Side-chain preferences of a nanobody interface with an HMA domain

The target was a heavy-metal-associated (HMA) domain-containing protein from the Microgenomates group, possibly represented by a single domain. Its site comprised strand residues, chiefly the stretch from aspartate to valine in the middle of the fold's sheet-forming sequence, together with nearby helical and loop residues. All structures, and all verdicts on whether binding rose, fell or held, came from computation rather than measurement.

Target sequence: MKTGRAEAEGADAEANSMSEPHIQTVRISGITCGACVRLITRKLSQMEEVDAVVSVDLNGLVHAAVNKTCTEEDFEQALTGTLYTVESIQ

Starting nanobody: QVQLQESGGGLVQAGGSLRVSCAASGRTSDDYNWAWFRQAPGKEREFLAAMIRGDRAVYGDSVRGRFTISRDYAKNSVDLQLDGLRPEDTAVYYCAASGPSNKVLLRDNLDYWGQGTQVTVSS

Numbering is sequential along each chain, and substitutions always refer to the binder. Initially, binder CDR3 paired with the target strand D51–V56, close to target T41 and S45, while CDR2 met target P21, I23, D51 and A65. Each step modified the incumbent, the best design up to that point.

1. The first step combined I52->E and R53->Y in CDR2 with L105->I in CDR3. I52 had packed against target D51, R53 had formed a salt bridge with it, and L105 had touched target A52 and V54. Binding was predicted to be severely impaired, and no reliable pose emerged. Removing a positive charge and adding a negative one beside target D51 probably created repulsion.

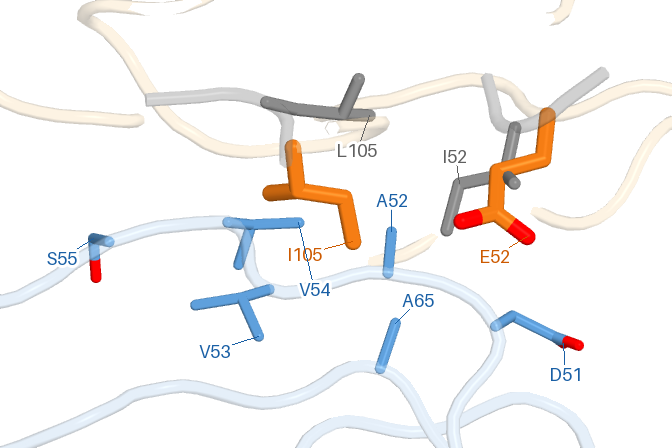
L105->I and I52->E on the earlier pose near target D51–S55, with old side chains gray, new ones orange and target residues blue. Only one of the repeated predictions is pictured each time, with dashes for its possible hydrogen bonds; the discussion ignores those that don't recur across predictions.

2. Y59->L, K103->Y and L105->Y altered a residue grazing target I23 and two whose backbones hydrogen-bonded to target V53. K103 also bonded to the backbone of target S45 and V50. The variant greatly underperformed in silico and could not be placed confidently. Tyrosine lacks lysine's flexible, charged tip, and two rings may have crowded the strand pairing.

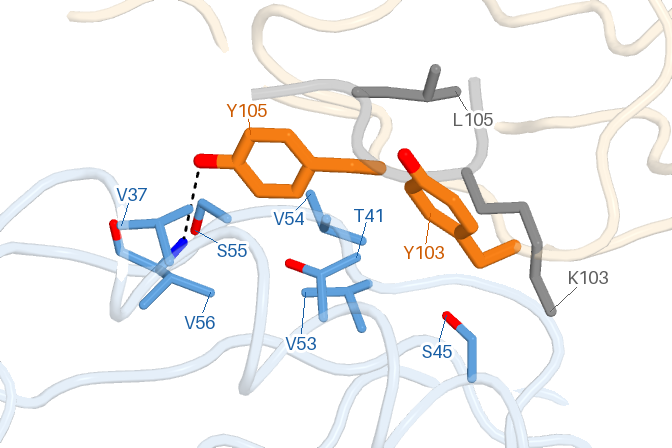
K103->Y and L105->Y near target S45 and V53–V56.

3. N33->Y replaced a CDR1 residue without steady contact, while V104->D and L106->E replaced residues packing on target T41 and V54–V56, respectively. The combination was predicted to be beneficial and became the incumbent. Y33 hydrogen-bonded to the backbone of target D51, D104 retained target T41, and E106 packed on target S55 and bonded to the backbone of V56. The added polar contacts plausibly helped, although no substitution was isolated.

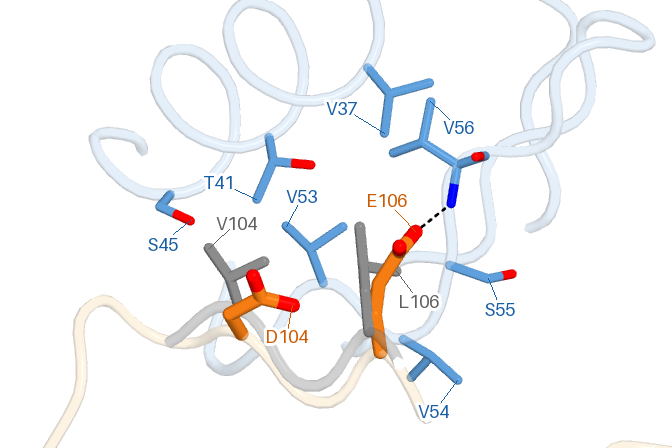
L106->E and V104->D near target T41 and V53–V56.

4. P100->A and D104->T changed a CDR3 residue with no stable target contact and one resting on target T41. This variant outperformed the incumbent in silico and replaced it. A100 stayed out of contact and T104 only brushed target T41 and V53, but E106 gained packing on target V37 and a backbone hydrogen bond with V53. The loop may have settled better along the strand.

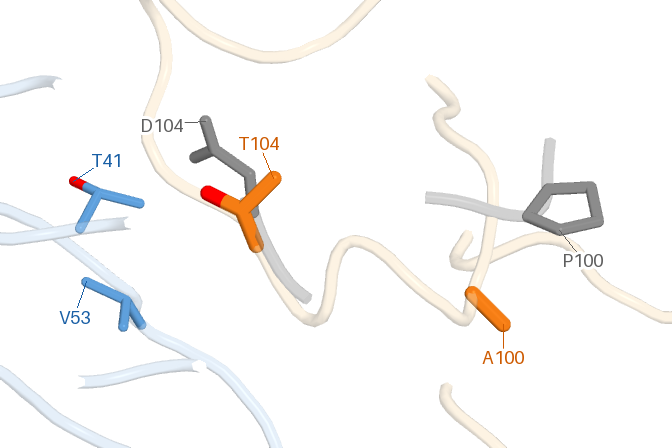
D104->T and P100->A with target T41 and V53.

5. I52->T and R56->E altered two residues touching target P21 and D51, the arginine through a salt bridge to D51. The pair was predicted to be strongly deleterious, leaving no trustworthy pose. As in step 1, an acid introduced near target D51 was a likely cause.

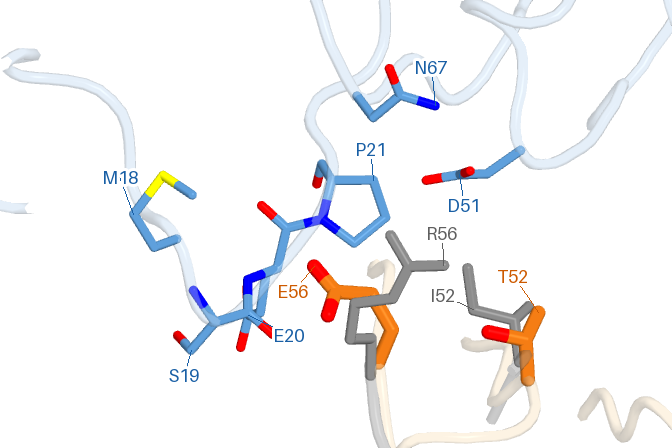
R56->E and I52->T on the earlier pose near target P21 and D51.

6. I52->V shortened the side chain lying on target P21 and D51, and N102->Y enlarged one skimming target S45. Predicted binding fell sharply. V52 reached only target D51, Y102 found no steady partner, and E106 lost its contacts with target V37, V53 and S55. Either substitution might have unsettled the interface.

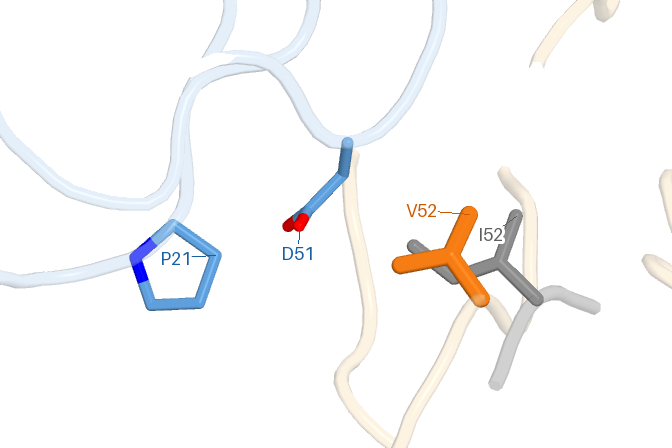
I52->V with target P21 and D51.

7. I52->L and R56->W changed the residues meeting target P21 and D51, while K103->N replaced the lysine bonding to the backbone of target S45, M47 and V50. The variant underperformed badly in silico. In a shifted pose, L52 made only glancing contacts, W56 packed on target S19–P21 without a salt bridge, and N103 kept only S45 of those three partners. Asparagine was probably too short to span them.

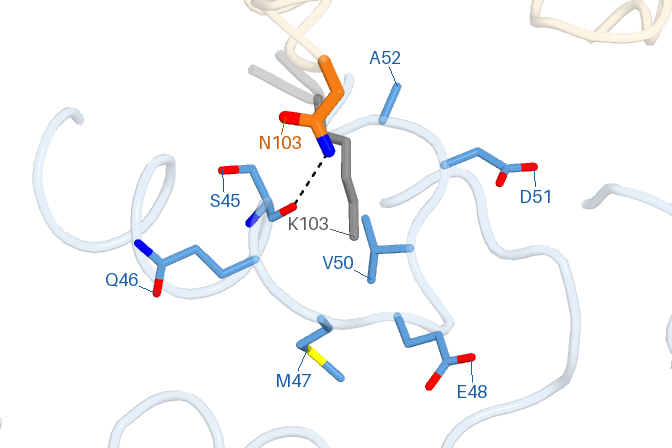
K103->N near target S45, M47 and V50.

8. R56->A and K103->S truncated both the arginine paired with target D51 and the lysine reaching the target backbone at S45, M47 and V50. A large loss of binding was predicted, with no dependable pose. Small, neutral side chains presumably could not replace these long, positively charged anchors.

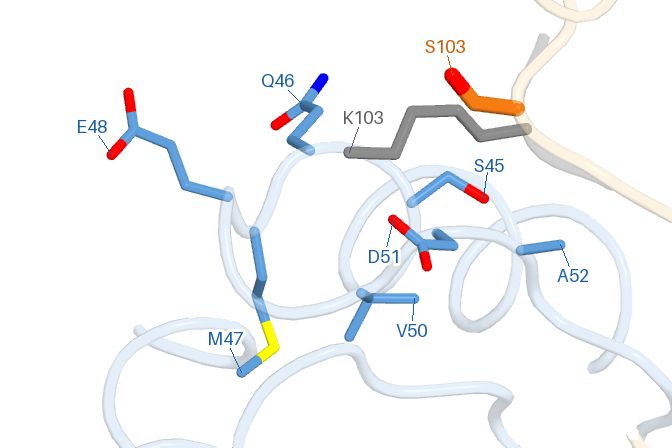
K103->S near target S45, M47, V50 and D51.

9. N102->R replaced a marginal neighbor of target S45, and E106->L restored the original leucine where glutamate had packed on target V37 and S55. The change was predicted to impair binding. R102 remained marginal, while L106 packed on target V53–S55 but lacked the V37 contact and the backbone bond to V53. Added hydrophobic packing apparently did not compensate.

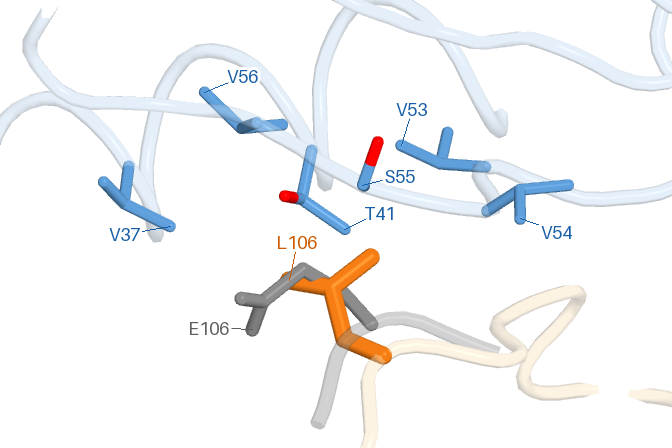
E106->L near target V37 and V53–V56.

10. A57->Y enlarged a residue barely reaching target E20 and P21, and L105->I reshaped the one packing on target A52 and V54. The pair was predicted to be neutral, so the incumbent stayed. The pose shifted, Y57 met target S17, and I105 kept target V54 and the backbone bond to V53. This tolerance suggested that the CDR2 substitutions had driven the loss in step 1.

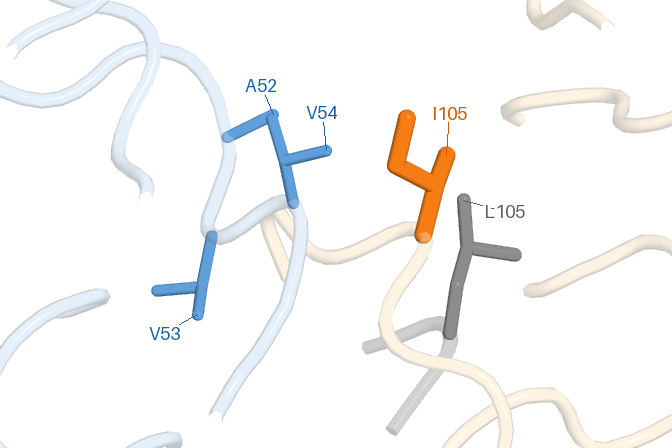
L105->I with target A52, V53 and V54.

11. N102->S accompanied E106->L, again changing the light contact with target S45 and the glutamate beside target V37 and S55. The variant underperformed in silico. S102 hardly touched the target, and L106 packed as in step 9. Similar losses with very different residues at 102 pointed toward the shared leucine, without proving its responsibility.

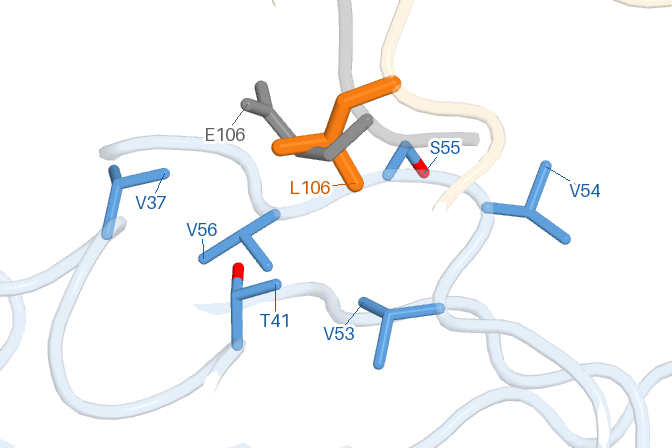
E106->L with target V37, T41 and V53–V56.

12. Y33->L, I52->V and R56->L changed three residues contacting target D51, through a backbone hydrogen bond, packing and a salt bridge, respectively. Together they were predicted to impair binding greatly. The pose moved: L33 packed on target A52, V52 grazed A65, and L56 lay on P21–I23. Binder R53 picked up a salt bridge to target D51, which seemingly could not offset the lost interactions.

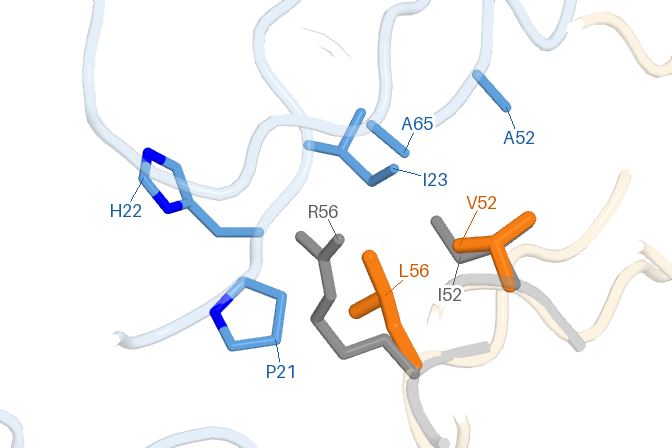
R56->L and I52->V near target P21–I23, A52 and A65, with the old binder laid onto the new pose.

13. Y59->D replaced the tyrosine grazing target I23, and E106->D shortened the acid packing on target V37 and S55. The predicted effect was markedly deleterious. In a displaced pose, D59 still grazed target I23, while D106 lost V37 and its backbone bond moved from target V53 to V54. Charge alone may not have sufficed at 106, though D59 could also have contributed.

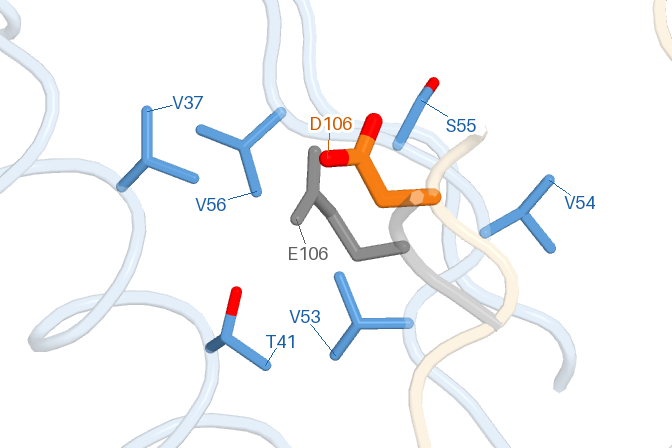
E106->D near target V37 and V53–V56.

14. K103->W and L105->E replaced both residues flanking T104, each of which paired with the backbone of target V53. In silico, the variant fell far below the incumbent. The nanobody adopted a different pose in which neither new residue made steady contact. A bulky ring, and a charge facing nonpolar target A52 and V54, were probably incompatible with the original pairing.

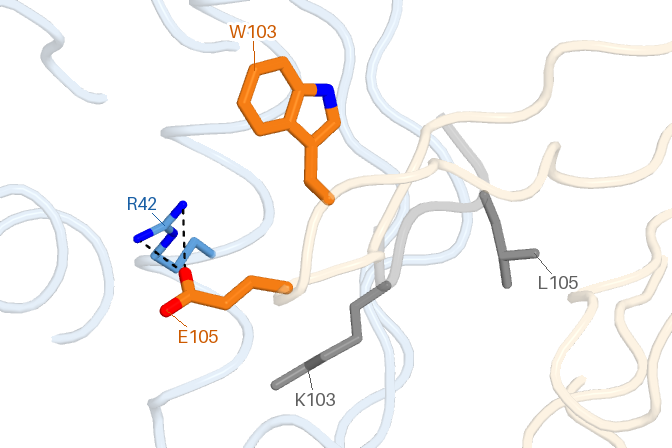
K103->W and L105->E with target R42, the old binder laid onto the new pose.

15. A57->G and Y59->F trimmed residues lightly touching target E20 and P21, and target I23, respectively. Binding was predicted to be essentially unchanged, and the incumbent was retained. With a shift in pose, G57 formed a backbone hydrogen bond to target E20 and F59 packed on target A8–G10. These peripheral contacts appeared to offer no net advantage.

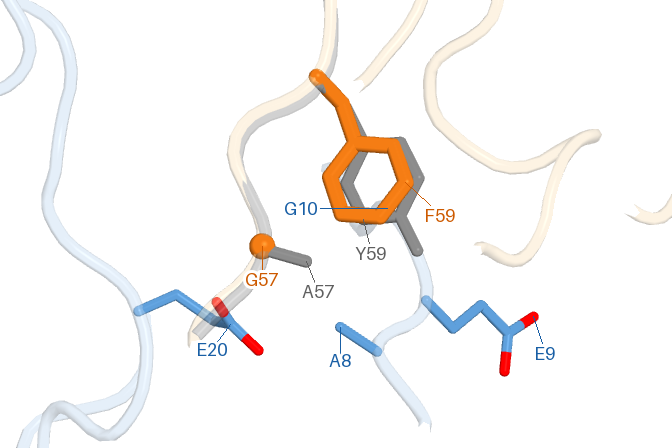
Y59->F and A57->G near target A8–G10 and E20, with the old binder laid onto the new pose.

16. I52->V and L105->Y altered the packing on target P21 and D51, and on target A52 and V54. The combination was predicted to be highly deleterious and yielded no credible pose. Both substitutions had appeared in earlier losses, so reduced packing at 52 and crowding at 105 remained equally plausible.

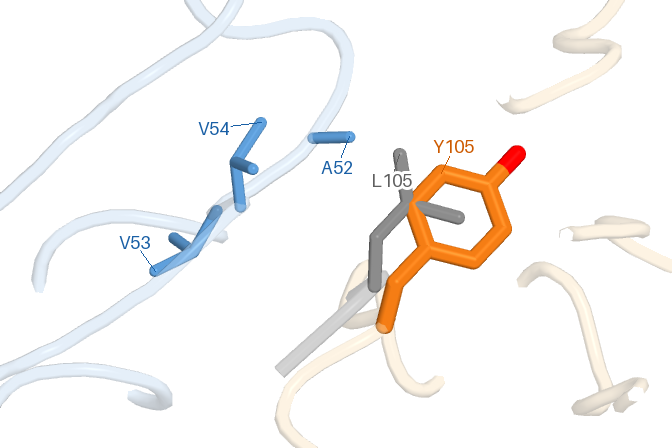
L105->Y on the earlier pose, with target A52–V54.

17. R56->S, A57->W and K103->Y replaced the partner of target D51, a slight contact with target E20 and P21, and the lysine bonded to target S45, M47 and V50. The variant substantially underperformed in silico, and its placement was uncertain. Since position 57 had accepted tyrosine, the loss of both positive charges was the likelier explanation.

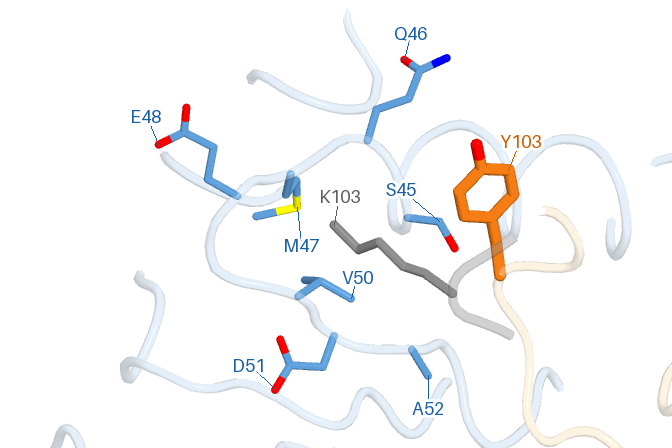
K103->Y near target S45, M47, V50 and D51.

18. S98->I and L110->M changed two CDR3 residues lacking steady target contact. The pair was predicted to improve binding and was carried forward. Neither new residue engaged the target, but T104 bonded to the backbone of target V53, and E106 exchanged target V37 for packing and a hydrogen bond with T41. An indirect effect on loop shape was possible, though the contacts did not establish it.

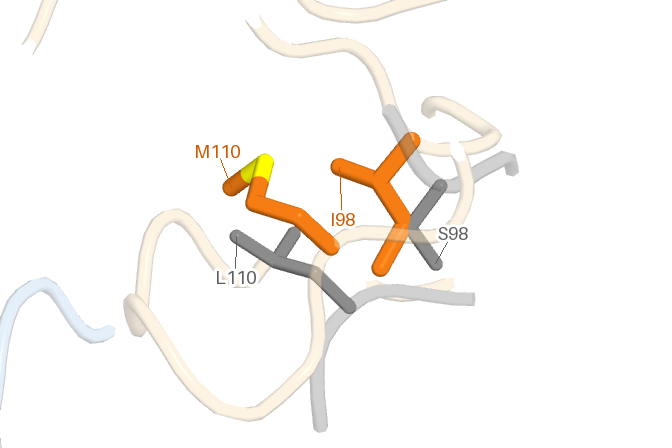
S98->I and L110->M, with no target residue close enough to be drawn.

The design from step 18 was the best overall and far outperformed the starting nanobody in silico, with a confidently modelled interface. Relative to the start, it carried N33->Y, S98->I, P100->A, V104->T, L106->E and L110->M.

Final nanobody: QVQLQESGGGLVQAGGSLRVSCAASGRTSDDYYWAWFRQAPGKEREFLAAMIRGDRAVYGDSVRGRFTISRDYAKNSVDLQLDGLRPEDTAVYYCAAIGASNKTLERDNMDYWGQGTQVTVSS

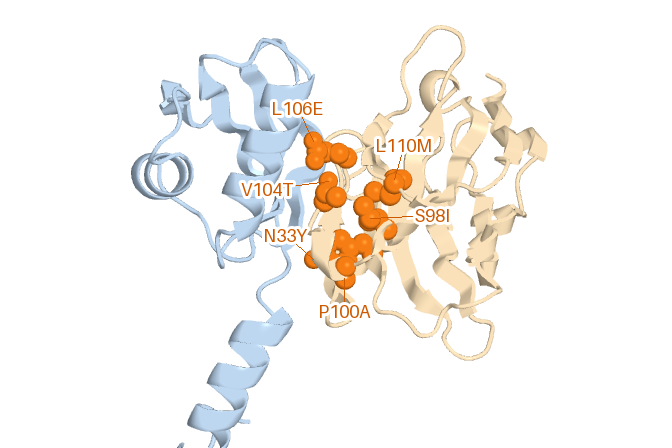
The final complex, with the target pale blue, the binder pale orange and side chains differing from the start as orange spheres.

Taken together, the predictions favored a CDR3 paired with the target strand at V53. This called for a long, positive lysine at binder 103 to reach the backbone of target S45, M47 and V50, a small polar threonine at 104, and leucine or isoleucine at 105 against target V54. At binder 106, glutamate was preferred, reaching target T41 while packing along the strand. Around target D51, the favored binder residues were the hydrogen-bonding Y33, the packing I52 and the salt-bridging R56, with F47 and V58 supplying nonpolar contacts nearby. Binder position 57 was permissive, and CDR3 positions outside the interface offered room for gains.

Because substitutions were always combined, individual preferences remained inferences. The predictions nevertheless argued against acids near target D51, any tested replacement of binder I52, R56 or K103, aromatic or charged residues at 105, and leucine or aspartate at 106.